# Exploring a minibinder interface with NapA

The target is neutrophil activating protein NapA from Leptotrichiaceae.

Target sequence: MEKALNNFLADLAVLSLKVKNYHWNVKGKGFFSIHKELDNIYENLDEQVDVIAERLLALDKRPLSTFKSFLENTKIKEGKNEEVSIDVVFSDLISDFTYMVSEAKDIKVKADEENDFGTSALLDEFILQSEKLLWMLKAAR

Starting binder, the first template: SLSEEEARDELKMAKYFAMLMIYESPGGSPEAIATVKEALRLLEEAPDADTEDAQENIRIYREYLEANQ

A model of the two together, with the target as the first chain:
């Protein structure tokens, strides 16, 4: 459980910065609307970072908490220090949140198998919110 | 007067927020109704309005607006 949660924690932390990168760098018609929505998205991801890190502590484990360890353990590809189109933001968010939901479901299965129902419950919220976001992104693409 | 790219961006954001309003305001607040109406107008005027995806969104928006008249 420790390794799986720390990998997910790294994914959350790097994705949060990636969404901030898009929040600062997105260009196009509708900029003000997507700019605010990206703010809401990375704020939720930052909340989930704290939730997962504190769950690791509650299990008497050490959460990763350095940029180097996050980058070494994430499968999320960072954004670029350049302007990004709304189309690219949509396609990347769909791809990354699809990956995140798949990982959260895999961890939930492992948590249930180990009777770690506290971890399973925490992942339910992330999965529900992320599937809602994916549905909206896919309907709008 | 909008460029083709600007019109696509405007439509994409309008569709996104229409779905957000439908999900968060099933009872049809004035803001949600206005958001969905604008998305419907833009989508019906779009060059790809006849696609299956566009027609599914049009159906969803119209049902929402009818239910919340």
């Amino acid at each position: 459980m420790e390794k799986a949660l720390n990998n997910f924690l790294a994914d959350l932390a790097v994705l949060s910065l990636k969404v901030k990168n898009y929040h600062w760098n997105v260009k196009g018609k509708g900029f003000f609307s997507i700019h605010k929505e990206l703010d809401n998205i990375y704020e939720n991801l930052d909340e989930q970072v704290d939730v997962i890190a504190e769950r690791l502590l509650a299990l008497d484990k050490r959460p990763l908490s350095t940029f180097k360890s996050f980058l070494e353990n994430t499968k999320i590809k960072e954004g670029k220090n350049e302007e990004v189109s709304i189309d690219v933001v949509f396609s990347d968010l769909i791809s990354d949140f699809t990956y995140m939901v798949s990982e959260a479901k895999d961890i939930k299965v492992k948590a249930d198998e180990e009777n770690d129902f506290g971890t399973s419950a925490l992942l339910d919220e992330f999965i529900l919110q992320s599937e809602k976001l994916l549905w909206m992104l896919k309907a709008a693409r | 007067s909008l460029s083709e790219e600007e019109a696509r961006d405007e439509l994409k954001m309008a569709k996104y927020f229409a779905m957000l309003m439908i999900y968060e305001s099933p009872g049809g607040s004035p803001e949600a109704i206005a958001t969905v109406k604008e998305a419907l107008r833009l989508l019906e005027e779009a060059p790809d309005a006849d696609t299956e995806d566009a027609q599914e969104n049009i159906r969803i928006y119209r049902e929402y607006l009818e239910a919340n008249q």

Every structure and outcome here reflects a computed view of the interface, and none is a laboratory measurement.

## 1. Y16L and L20E

Combining Y16L and L20E in the binder's first helix gives a predicted loss. Y16 hydrogen-bonds to target E37 and reaches target F90, L133 and L137, all contacts that leucine gives up. Binder position 20 trades packing against target M136 for a negative charge near target E37. Either the lost contacts or the repulsion could be responsible.

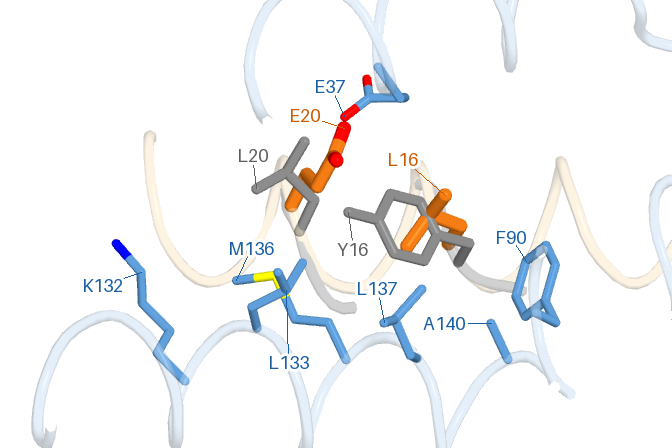
Y16L and L20E near target E37, F90 and M136, with old side chains gray, new ones orange and target residues blue. Dashes in these pictures mark polar contacts in a single prediction; a bond that most other predictions lack is treated as absent in the text.

## 2. L2V and Y16M

With L2V and Y16M, the predicted loss is large. The mutant cannot be placed reliably on NapA, so its contacts are unknown. In the template, loop residue L2 touches only target K29, while Y16 lies against a broad, mostly hydrophobic patch, making the missing tyrosine the likelier cause.

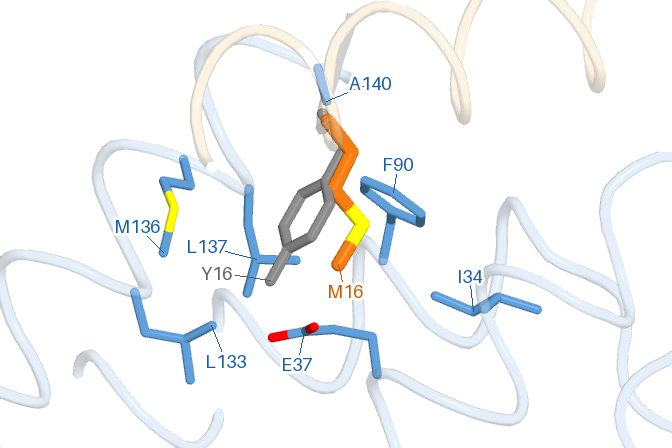
Y16M among target E37, F90, L133 and L137.

## 3. E6Q and Y16T

E6Q with Y16T also produces a large predicted loss, again without a dependable binding position. Binder E6 normally rests against target K29, and glutamine removes its charge. Threonine keeps a hydroxyl at binder position 16 but is probably too short to stand in for tyrosine.

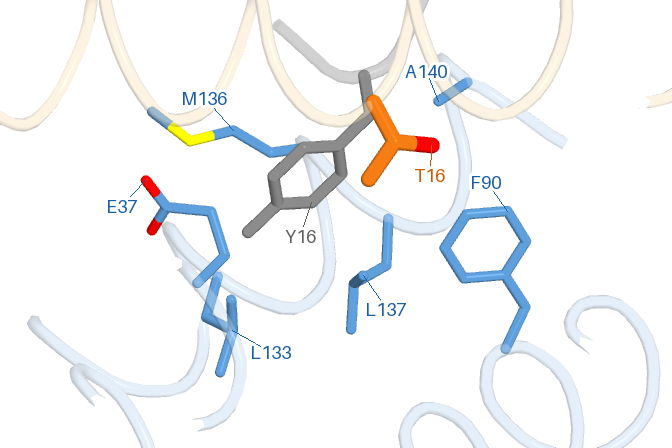
Y16T beside target E37, F90 and M136.

## 4. M13V, F17T and Y23D

The first-helix changes M13V, F17T and Y23D leave the prediction about level, and the template stays. Binder V13 keeps target I86 and picks up G30, but loses I34 and F90. Binder T17 only grazes target S33.

Binder D23 gives up target W135 and forms a salt bridge to target K132, while binder E24 loses its own bridge to that lysine. Binder E10 gains one to target K29. These exchanges may roughly cancel.

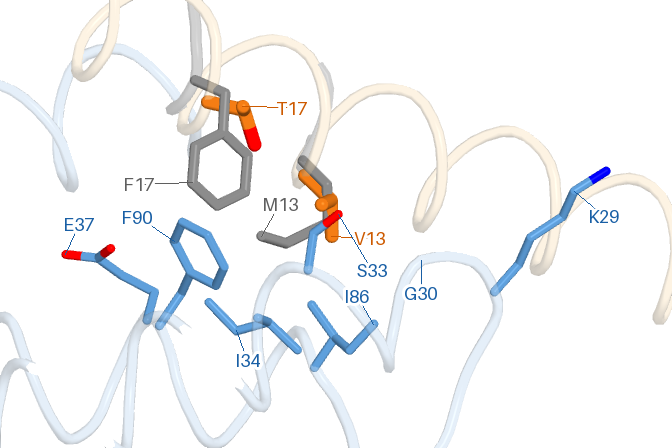
M13V and F17T with target G30, S33, I34 and I86.

## 5. K12Y, M13W and Y23Q

Together, K12Y, M13W and Y23Q bring a large predicted loss, with no trustworthy model of the complex. Tyrosine cannot preserve binder K12's salt bridge to target D87. Tryptophan may crowd the space M13 fills against target I34, I86 and F90, and glutamine removes a ring from beside target W135. The three effects cannot be separated.

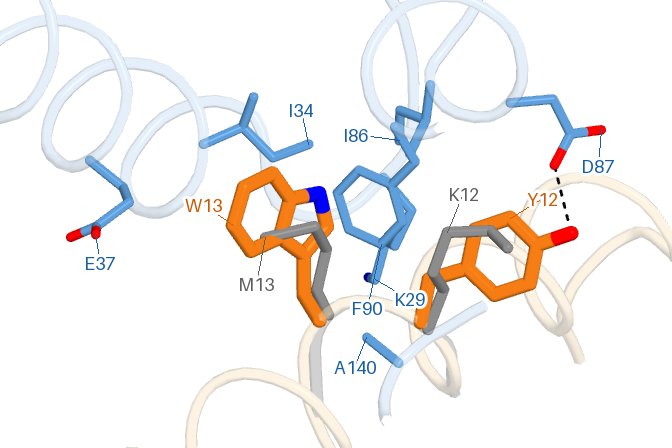
K12Y and M13W near target I34, I86, D87 and F90.

## 6. K15M

K15M alone is a predicted loss. Methionine still lies against target A140, but lacks the amino group that lets this first-helix lysine hydrogen-bond to the backbone of target A140 and R141. Those bonds at the end of the target chain appear to matter, although binder L2 also leaves target K29.

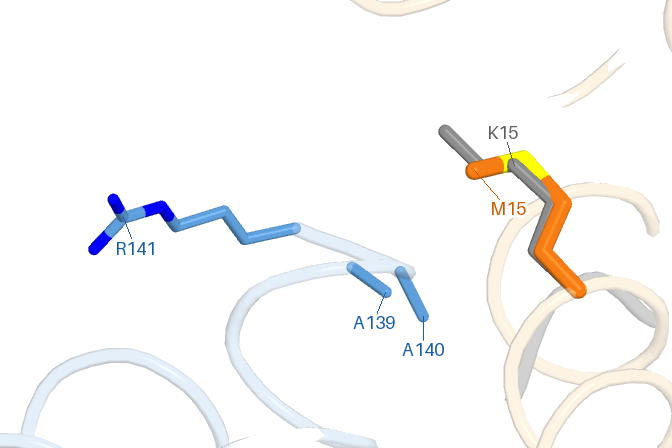
K15M beside target A139, A140 and R141.

## 7. E10P

The change E10P leads to a predicted loss. Both side chains touch target K29, so the local contact does not explain it. Proline lacks the backbone hydrogen used in helical bonding and may distort the first helix, which could also be why binder L2 slips off K29.

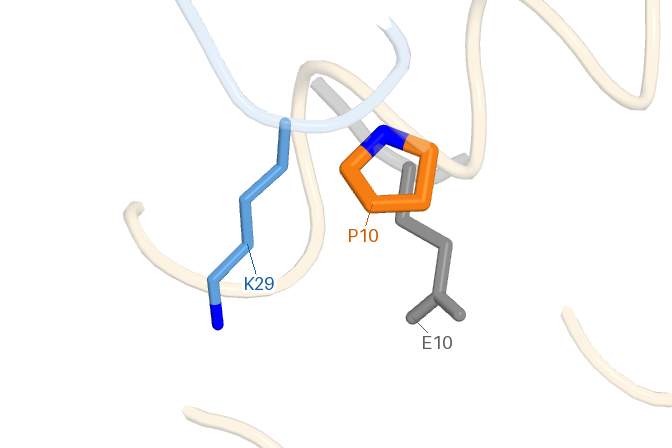
E10P next to target K29.

## 8. L2V and N57H

Pairing L2V with N57H yields a predicted loss. The shorter V2 no longer stays against target K29. In the binder's third helix, H57 touches target A139 but does not reproduce asparagine's hydrogen bond to its backbone. Either change could carry the cost.

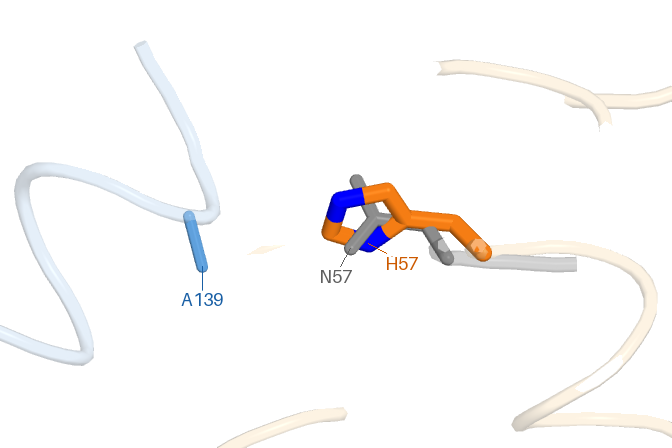
N57H next to target A139.

## 9. M19Y

For M19Y, the prediction is a loss. Binder M19, in the first helix, nestles against target W135, M136 and A139, whereas tyrosine misses M136. Binder N57 also loses its hydrogen bond, and K12 its packing against target D87, suggesting that the rigid ring shifts the binder.

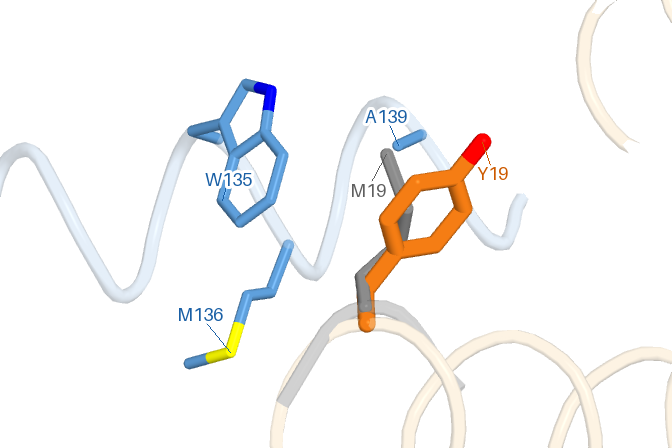
M19Y with target W135, M136 and A139.

## 10. M19L

M19L gives a predicted gain and becomes the template. Leucine meets the same target residues as methionine, W135, M136 and A139, while binder K12 adds contact with target I86. The contacts explain little here, but a compact hydrophobic side chain may fit better than flexible methionine or bulky tyrosine.

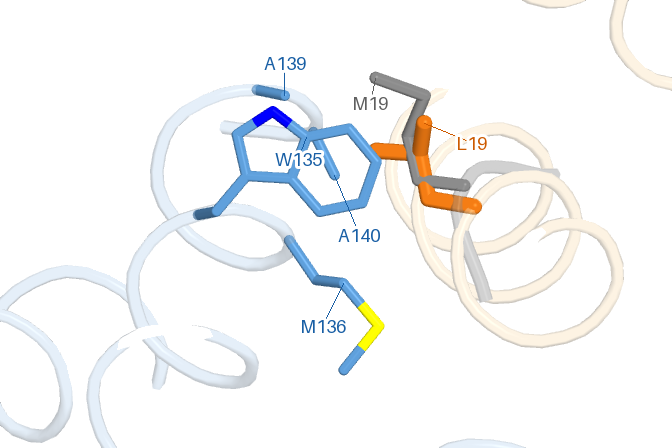
M19L with target W135, M136, A139 and A140.

## 11. E4P and L20K

Adding E4P and L20K brings a predicted gain, and both are carried forward. Binder position 4 has no lasting target contact before or after. K20 keeps leucine's contact with target M136 and adds a salt bridge to target E37, although a bridge from binder R8 to target D87 disappears.

Lysine's hydrocarbon stem and charged tip suit this mixed surface, and the glutamate of mutant 1 offers a consistent contrast. Neither mutant isolates position 20, however.

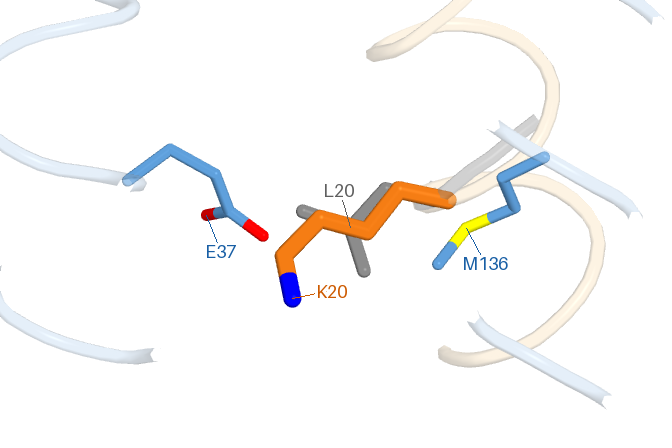
L20K beside target E37 and M136.

## 12. M13V

On its own, M13V makes no appreciable predicted difference and is not kept. Valine retains target I34 and I86 and exchanges F90 for G30, while binder F17 gains contact with I34. The site seems to accept either hydrophobic residue.

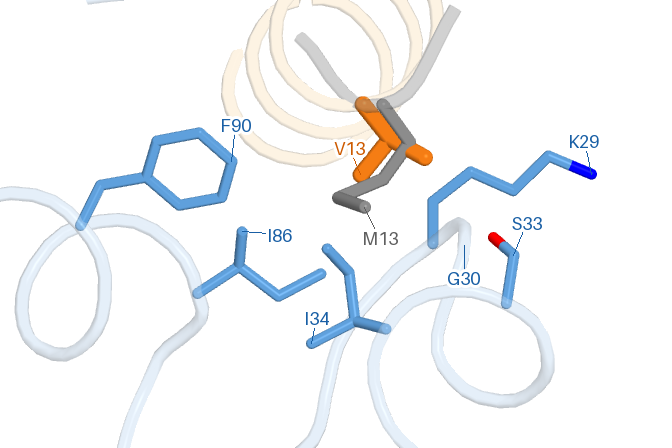
M13V among target G30, I34, I86 and F90.

## 13. L2Y and L19M

L2Y with the reversal L19M results in a predicted loss. Binder Y2 adds a hydrogen bond to target K29, and M19 touches the same target residues as leucine, so the contacts offer no clear cause. Mutant 10 suggests that giving up L19 is costly enough to outweigh any benefit from the new bond.

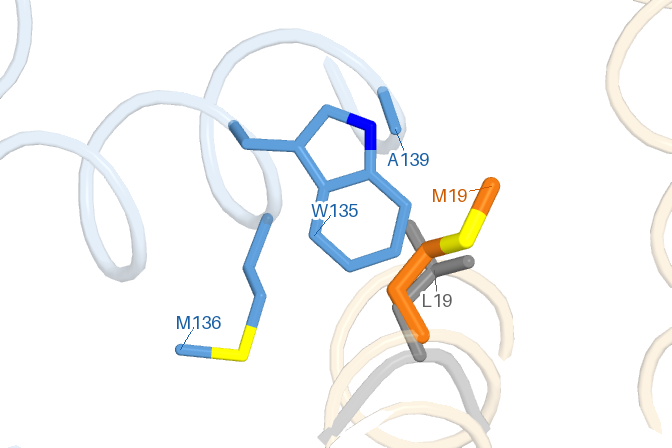
L19M with target W135, M136 and A139.

## 14. M13V, Y23L and K37E

The combination of M13V, Y23L and K37E is a predicted gain, and all three enter the template. Binder Y23, which by now touches only target K132, gives way to a leucine that also meets target W135 and M136. V13 again swaps target F90 for G30. Binder position 37, in the second helix and distinct from target E37, makes no persistent contact in either form.

Since M13V alone is neutral, the broader packing of L23 is a plausible explanation, though K37E could act indirectly.

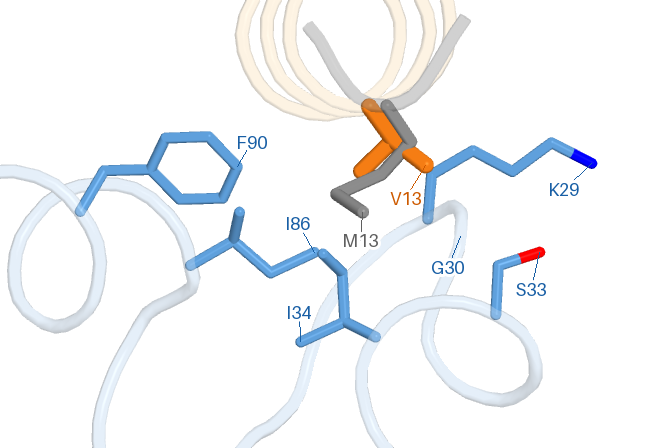
M13V near target G30, I34, I86 and F90.

## 15. Y16W, F17K and N57I

Y16W, F17K and N57I together cause a large predicted loss, leaving the binder's placement uncertain. Tryptophan lacks the hydroxyl that Y16 offers target E37, and lysine replaces a ring lying across target S33, I34 and E37. Isoleucine's side chain cannot hydrogen-bond to target A139. Any of these could contribute.

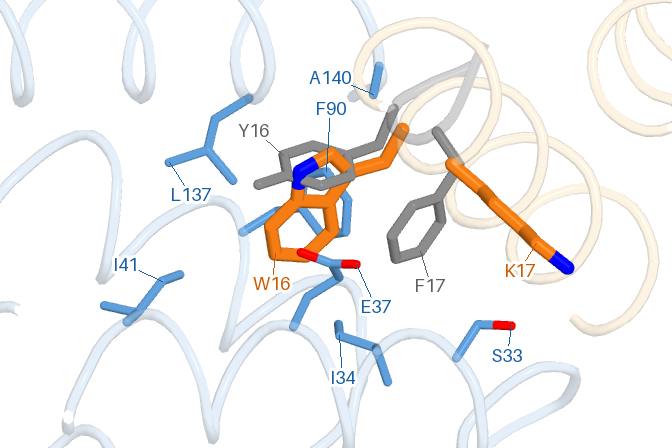
Y16W and F17K among target S33, I34, E37 and F90.

## 16. L2F, F17M and N57D

The mutant carrying L2F, F17M and N57D shows a large predicted loss. Binder F2 still touches target K29, but M17 keeps only target S33, and D57 loses its hold on the target. Aspartate lacks asparagine's hydrogen-bond donor, which probably explains the missing link to target A139. Binder D9 and K12 also lose packing, so the disturbance extends beyond the changed positions.

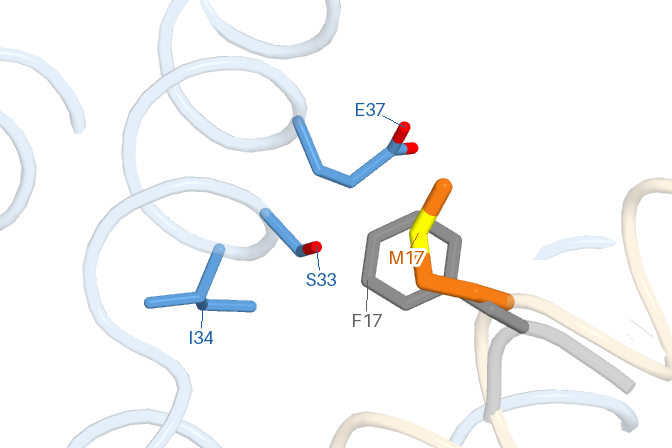
F17M beside target S33, I34 and E37.

## The resulting design

Mutant 14 is the best overall: SLSPEEARDELKVAKYFALKMILESPGGSPEAIATVEEALRLLEEAPDADTEDAQENIRIYREYLEANQ

It carries E4P, M13V, M19L, L20K, Y23L and K37E. Its interface is modelled with confidence, and the predicted gain over the start is large.

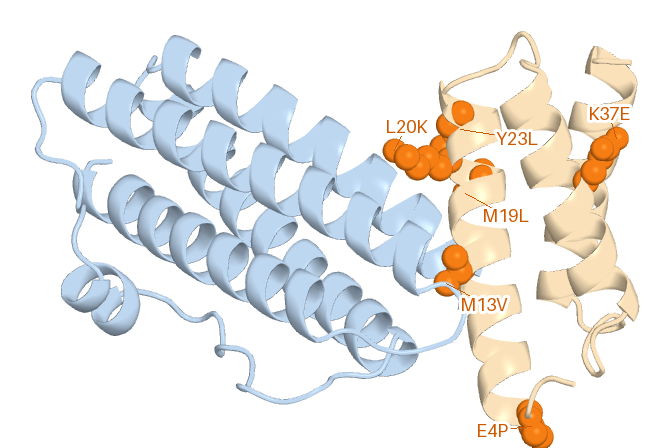
The final complex, with NapA pale blue, the binder pale orange and side chains that differ from the start as orange spheres.

## What NapA wants from a binder

The predictions favor a helix that lays hydrophobic side chains along NapA, with polar groups meeting specific partners. Binder Y16 does both, covering target F90, L133, M136 and L137 while hydrogen-bonding to E37. Beside target W135 and M136, leucine is favored at binder position 19 and probably at 23. Binder position 13 accepts valine or methionine, and F17 covers target S33 and I34, although one neutral combination does without it.

Among polar contacts, the best-supported is binder K15 donating hydrogen bonds to the backbone of target A140 and R141. Combined changes also support keeping binder N57 as a donor to target A139, and binder K12 and K20 opposite target D87 and E37, respectively.

The predictions argue against proline at binder position 10, methionine at 15 and tyrosine at 19. With less certainty, they disfavor a negative charge at 20 and any of the tested replacements for Y16 or N57, since each appears only alongside other changes in a mutant with a predicted loss.